# Mutating a minibinder against a DUF7053 domain-containing protein

The target is a DUF7053 domain-containing protein from Dothideomycetes.

Target sequence: MPVFSTTANLHHTTPLPPGVTFSSALTTLQNHDILIRLDPELAHYETLPSDEAMPNTKRYKVTDHMHTLPKGLWDTTVTFESQITNTDDGVEWVIKAPMGLVQQTTWKIVKTEDVEKDKEGAAQGVDQQGEDTRAKDKGEWCLVEDVEIKASRLLVGTVKGKCEENWRGIHARYVGHLKEVPPATA

Starting binder: SLREEMLEDAREIARESDDPDEAIPAFRVIKYGALGRRGIFSRAEFERQLDEAIRLIERLFRERQ

The two are predicted to dock like this:
């Protein structure tokens, strides 16, 4: 960890379409190839050897394009490690990037009714407007994302800003994969 | 000034890192990411000041060797 670090916390919710089951949402969420490819900046990734200290965690070396930079620096990329652990209701996703940046994310599939009961922590994120507003066709389940970013004072704002810019698109891509699954038989 | 602020940030990031190959790309991302909010002076002047700051970072790392 850097000697001086700052923490930022984000909270995002996205209702899943009607007809999506817990099992189908979870199976898609735990497909690590799908998860990693939700990143709009992705150039490529590769699987890393397992770590005996974390036997249930898969490790990946991920390389992103840096689209923030001018064309003369357009070949500039950043490489980081993603550690993804499947849980009973989602995934835990740890990103370790240069300059001692650590981003810890949990994604959970949660009943819509429980999301509304859990608004006691409403100070996190943009409050109720941190929700995907496809409200007319809300299904039984929601995707709930919690993000913790630890980084140097100079870097944390940039990383938080990118997460805030991208999360709706990333969640929309995940939902798109759910629609590619054949409808469940009644 | 913006130039003095940039040089001070360069000194700070050099102190926070052991590796110029991580620090310099991170510094570029930080400063280009902030450019749109400030937007006061020309991109050419911004890039001159950024280049000056990056040379400072490089010098600070060399002085540690």
């Amino acid at each position: 960890m850097p000697v001086f670090s700052t923490t930022a916390n984000l909270h995002h919710t996205t209702p899943l379409p009607p007809g999506v089951t817990f099992s189908s949402a979870l199976t898609t969420l735990q497909n690590h190839d799908i998860l990693i490819r939700l990143d709009p900046e992705l150039a490529h990734y590769e699987t890393l050897p397992s770590d005996e200290a974390m036997p249930n965690t898969k490790r990946y070396k991920v390389t992103d394009h840096m689209h923030t930079l001018p064309k003369g620096l357009w070949d500039t990329t950043v490489t980081f490690e993603s550690q993804i652990t499947n849980t009973d209701d989602g995934v835990e996703w740890v990103i370790k990037a240069p300059m001692g940046l650590v981003q810890q994310t949990t994604w959970k599939i949660v009943k819509t009714e429980d999301v509304e009961k859990d608004k006691e922590g409403a100070a996190q994120g943009v409050d109720q407007q941190g929700e995907d507003t496809r409200a007319k066709d809300k299904g039984e389940w929601c995707l709930v994302e919690d993000v913790e970013i630890k980084a140097s004072r100079l870097l944390v704002g940039t990383v938080k800003g990118k997460c805030e810019e991208n999360w709706r698109g990333i969640h929309a891509r995940y939902v798109g994969h759910l629609k590619e699954v054949p409808p469940a038989t009644a | 000034s913006l130039r003095e602020e940039m040089l001070e940030d360069a000194r700070e990031i050099a102190r926070e890192s052991d590796d110029p190959d991580e620090a310099i790309p991170a510094f570029r991302v930080i400063k280009y990411g902030a450019l749109g909010r400030r937007g006061i002076f020309s991109r050419a002047e911004f890039e001159r000041q950024l280049d000056e700051a990056i040379r400072l970072i490089e010098r600070l790392f060399r002085e540690r060797q």

Every structure and outcome here is a computed prediction, with no lab measurement behind it.

## Trial 1: D9Y, I13M and S17W

The variant assessed here carries D9Y, I13M and S17W, and its predicted binding is far weaker than the starting design's. Originally, the binder's D9 in helix 1 rests against target L154, while I13 and the loop residue S17 meet target M99. The variant cannot be placed reliably on the target. Crowding by larger side chains is plausible, but no single mutation can be blamed.

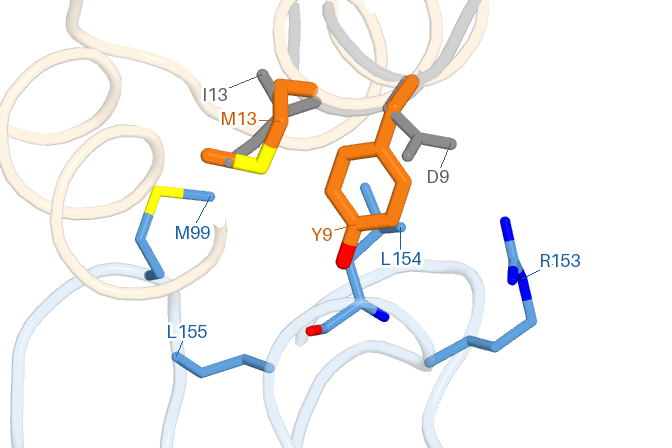
D9Y and I13M overlaid on the earlier pose near target M99, R153, L154 and L155, with old side chains gray, new ones orange and target residues blue. Each close-up shows one of several predicted models, with close polar atoms joined by dashes; the text counts only contacts that most of the models share.

## Trial 2: D9L

For D9L alone, the computed result is a large loss relative to the starting design. Leucine looks like a natural partner for target L154, yet the binder no longer has a dependable binding mode. Aspartate's charge or compact shape may matter more than added hydrophobicity.

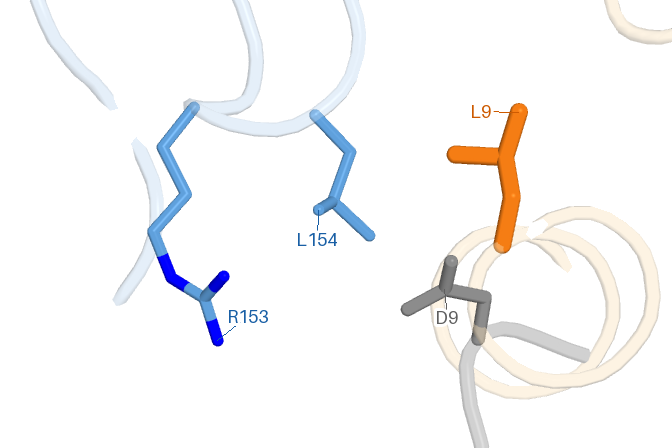
D9L beside target R153 and L154.

## Trial 3: V29Y and I30V

Relative to the starting design, V29Y and I30V make a better predicted binder. Both sit in helix 2. V29 reaches only target M66, whereas tyrosine also covers T68 and T158, and V30 keeps isoleucine's contacts with target L154 and L155. The ring's wider reach is the likely benefit, though this pair does not isolate it. The variant becomes the current lead.

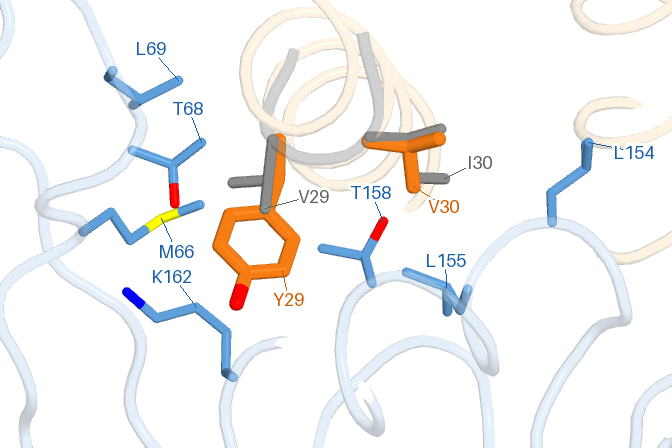
V29Y and I30V among target M66, T68, L154, L155 and T158.

## Trial 4: Y29T

For Y29T, predicted affinity falls relative to the current lead. Threonine still meets target M66 and T68 but loses T158. Since V30 is unchanged, this supports the idea that position 29 needs a side chain large enough to span the gap to the target helix. Y29 stays.

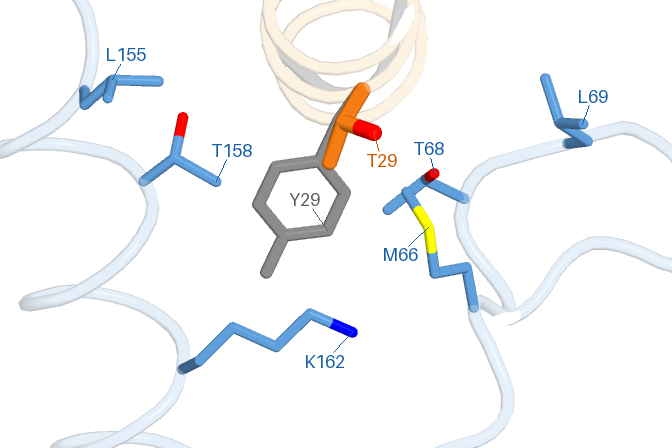
Y29T near target M66, T68 and T158.

## Trial 5: S17M and E22M

It would seem that S17M and E22M leave predicted affinity far lower. In the current lead, S17 touches target M99, and E22 in helix 2 lies against target P98 and M99, hydrogen bonding to the M99 backbone. Methionine's side chain cannot replace that bond, but the variant has no trustworthy pose to show which mutation does the damage.

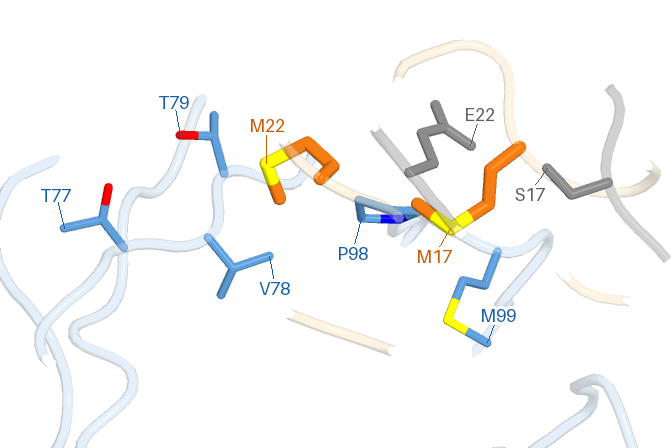
S17M and E22M near target P98 and M99.

## Trial 6: G33D

Following G33D, the binder is predicted to bind more strongly. G33 in helix 2 only grazes target T68. Aspartate sits against target T158, hydrogen bonds to it and forms a salt bridge with K162. An acid suits this neighboring hydroxyl and amine, apparently enough to outweigh the binder's R37 now lying near the like-charged K162. D33 joins the current lead.

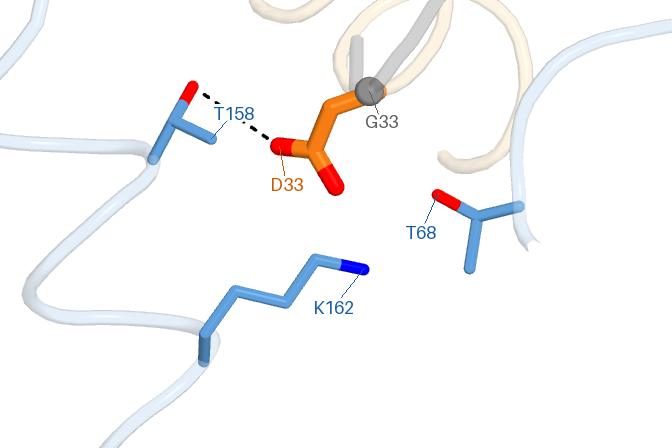
G33D with target T68, T158 and K162.

## Trial 7: E22D and D33I

With E22D and D33I together, modelled binding is much weaker than that of the current lead. The shorter D22 keeps target P98 but loses M99, including the backbone hydrogen bond. I33 touches target T158 and K162 but can form neither a hydrogen bond nor a salt bridge. The binder shifts, and its R37 no longer sits near K162. Losses at either site could explain the drop.

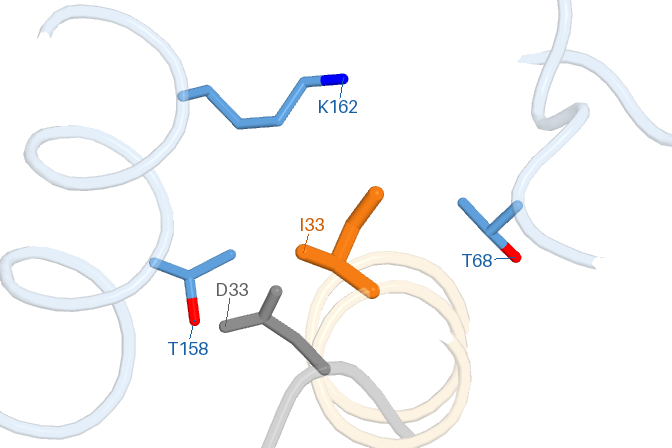
D33I with target T68, T158 and K162.

## Trial 8: D9M, E12D and E22M

For D9M, E12D and E22M, the predicted result is a large loss against the current lead. In the lead, E12 in helix 1 forms a salt bridge with target R153 and shares L154 with D9, while E22 holds the P98 and M99 loop. The variant removes two acids and shortens another, and no reliable complex emerges to separate their effects.

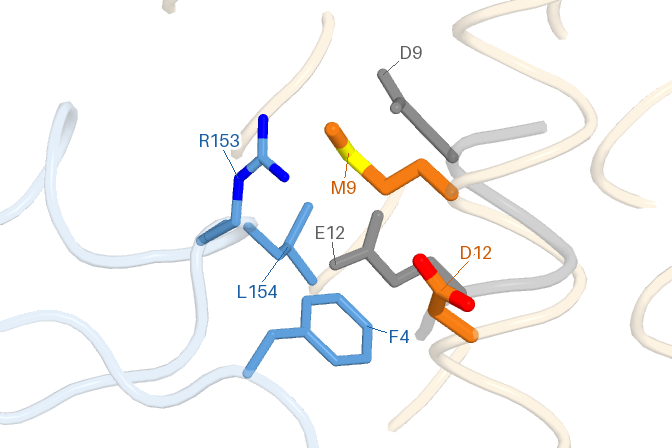
D9M and E12D near target F4, R153 and L154.

## Trial 9: D9N, R28I and Y32H

Relative to the current lead, D9N, R28I and Y32H make a poorer predicted binder. N9 keeps aspartate's shape and its contact with target L154. In helix 2, R28 has no consistent partner and I28 only brushes target T68, while Y32 to histidine trades target P70 for T68 and keeps L69. The binder's R37 also leaves the vicinity of K162. These contacts do not clearly explain the loss.

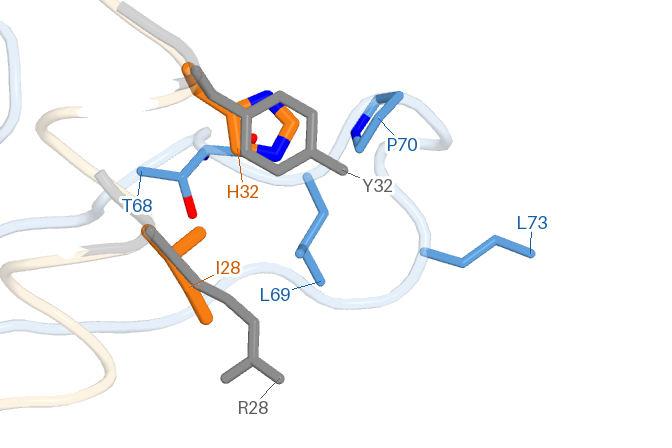
R28I and Y32H near target T68, L69, P70 and L73.

## Trial 10: D9V

For D9V, computed affinity falls sharply relative to the current lead. D9's contact with target L154 gives way to a complex too uncertain to interpret. Valine is small, so bulk alone seems an unlikely explanation for the losses here. Together with D9L, this suggests a need for polarity, perhaps specifically negative charge.

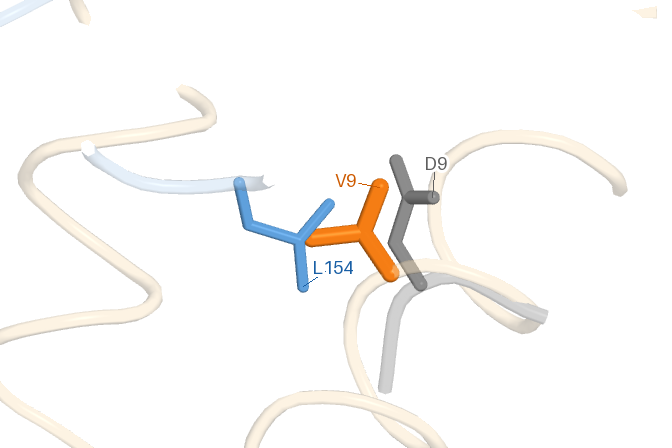
D9V overlaid on the earlier pose beside target L154.

## Trial 11: E12Q and E16Y

E12Q and E16Y appear to leave predicted affinity far below the current lead's. Glutamine cannot make E12's salt bridge with target R153, and tyrosine puts a large ring where E16, also in helix 1, hydrogen bonds to target S152. The variant finds no convincing position on the target, so either change could be responsible.

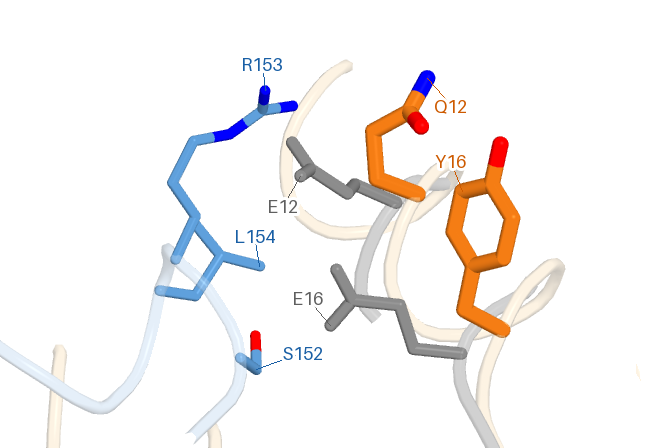
E12Q and E16Y overlaid on the earlier pose near target S152, R153 and L154.

## Trial 12: Y29F

Following Y29F, the binder is expected to bind about as strongly as before. In the current lead, Y29 lies against target M66 and T158. Phenylalanine keeps both and also touches T68 and K162, with no clear benefit. The ring seems to matter more than the hydroxyl. The lead keeps Y29.

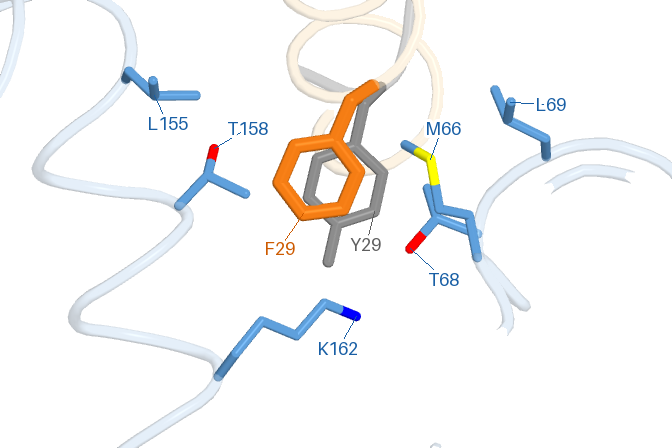
Y29F among target M66, T68, T158 and K162.

## Trial 13: E16Q, Y29F and Y32G

The variant with E16Q, Y29F and Y32G has predicted binding on par with the current lead. Q16 preserves the hydrogen bond to target S152, which needs no charge, and F29 keeps target M66 and T158 while adding K162. Y32's contacts with target L69 and P70 shrink to slight ones with T68 and P70, and the binder's D9 loses L154. The set is tolerated but not carried forward.

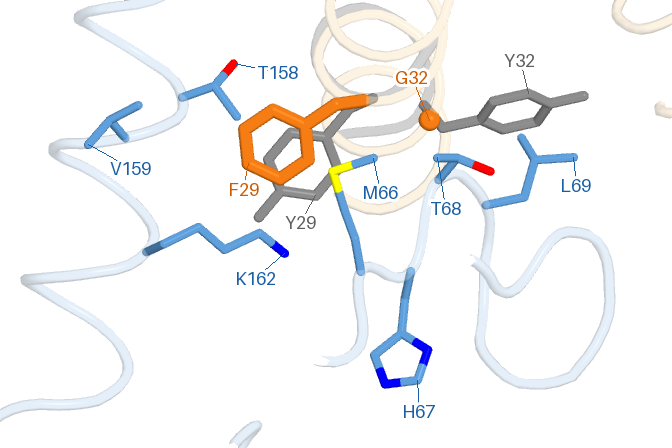
Y29F and Y32G near target M66, T68, L69, T158 and K162.

## Trial 14: E22R

For E22R, the modelled result is a loss relative to the current lead. Arginine gives up target P98 and the backbone hydrogen bond, and only skims M99. Glutamate's length and charge probably fit this loop better, which is consistent with the earlier variants containing D22 or M22.

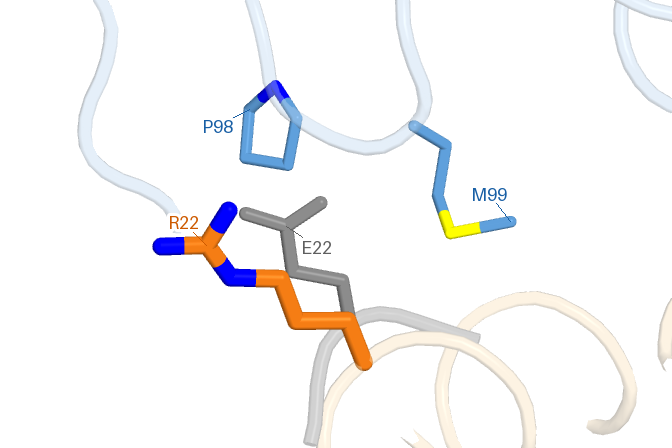
E22R beside target P98 and M99.

## Trial 15: Y32G

Relative to the current lead, Y32G makes a roughly equivalent binder in the prediction. Removing the ring loses target P70 and most of the contact with L69, but the binder's L35 now meets L69. That may compensate, and the ring appears dispensable. The lead stays unchanged.

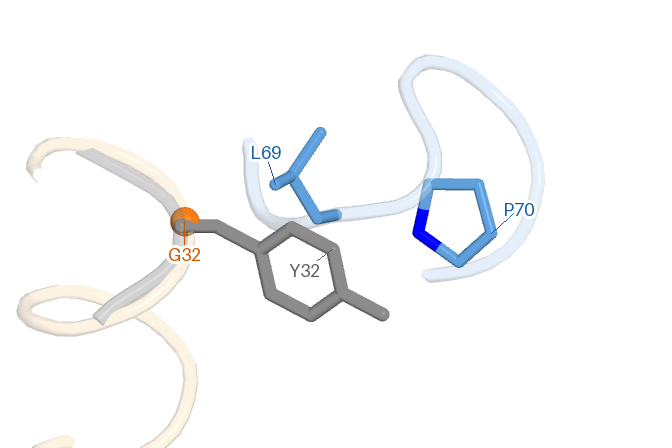
Y32G near target L69 and P70.

## Trial 16: I13V

For I13V, predicted affinity falls steeply. In the current lead, I13 spans target M99 and L154, whereas valine, one carbon smaller, reaches only L154. The binder's E12 also loses L154, and D33 loses its hydrogen bond to target T158. I13 therefore seems to help seat the whole binder.

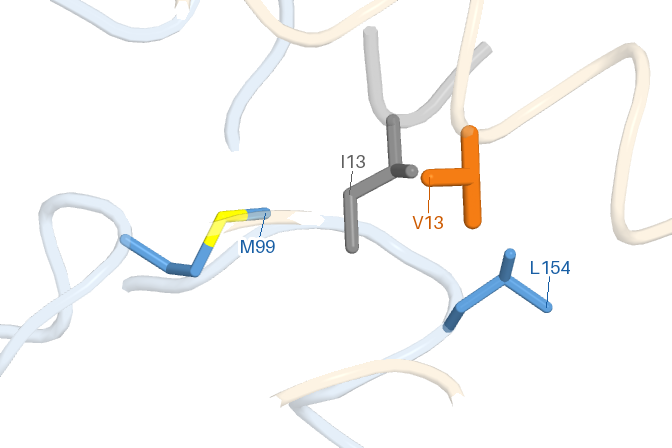
I13V with target M99 and L154.

## Trial 17: D9R, A26V and R43V

It seems that D9R, A26V and R43V leave computed affinity far lower. In the current lead, D9 touches target L154, A26 in helix 2 sits against M99, and R43 in helix 3 grazes P70. The variant has no credible pose. R9 could repel target R153, or V26 could crowd M99, but neither idea is tested alone.

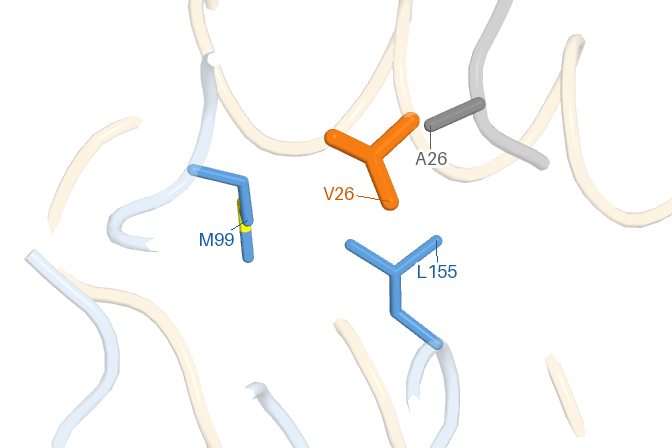
A26V near target M99 and L155.

## Trial 18: E16I, Y32F and G36K

Following E16I, Y32F and G36K, the binder is predicted to bind more strongly than the current lead. I16 swaps the hydrogen bond to target S152 for hydrophobic contact with M99 and L155. F32 keeps target L69 and trades P70 for T68. In helix 2, G36 has no regular partner, and K36 lands near the like-charged target K162.

Elsewhere, the binder's E12 exchanges its R153 salt bridge for a hydrogen bond to S152, and Y29 gains target H67. E22 loses its bond to the M99 backbone, and V30 loses L155. The added hydrophobic contact at position 16 is a plausible source of the gain, but it is not isolated. All three mutations are kept.

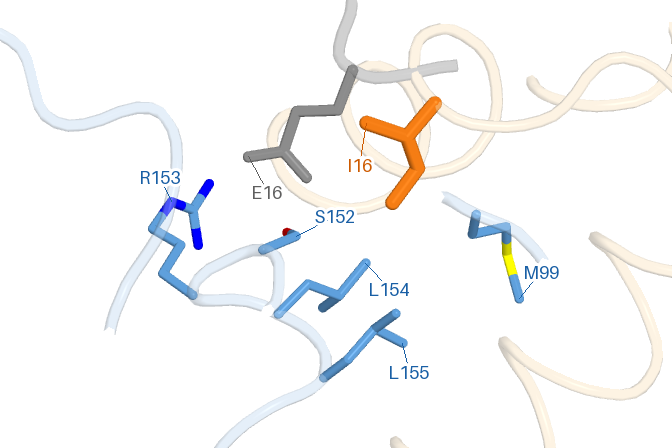
E16I among target M99, S152, R153, L154 and L155.

## The resulting design

The best design overall carries E16I, V29Y, I30V, Y32F, G33D and G36K. It is predicted to bind far better than the starting design, with a confidently modelled interface.

Final binder: SLREEMLEDAREIARISDDPDEAIPAFRYVKFDALKRRGIFSRAEFERQLDEAIRLIERLFRERQ

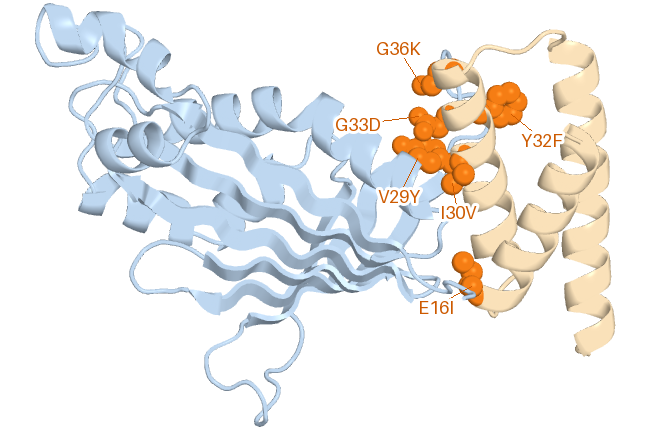
The whole final complex, with the target pale blue, the binder pale orange and side chains that differ from the start as orange spheres.

## What this target wants from a binder

The predictions favor hydrophobic cover for target M99, L154 and L155, supplied by the binder's I13, I16, A26 and V30. Keep the full reach of isoleucine at 13, since valine there is costly. At 29, they favor an aromatic ring, tyrosine or phenylalanine, spanning target M66 and T158. Position 32 is more forgiving and even accepts glycine.

Around that core, the predictions favor well-placed acids. D33 pairs with target T158 and K162, and its benefit is shown by a single mutation. D9 lies against L154 and, in the final model, forms a salt bridge with R153. E22 beside target P98 is worth keeping, although its backbone hydrogen bond is absent from the best design. E12 is also a sensible choice, though it was only changed alongside other residues.

Avoid hydrophobic replacements at 9, shortening 13, small side chains at 29 and arginine at 22. The binder's R37 ends up paired with target E165, but both it and K36 sit near K162, and nothing here shows that extra positive charge helps on its own.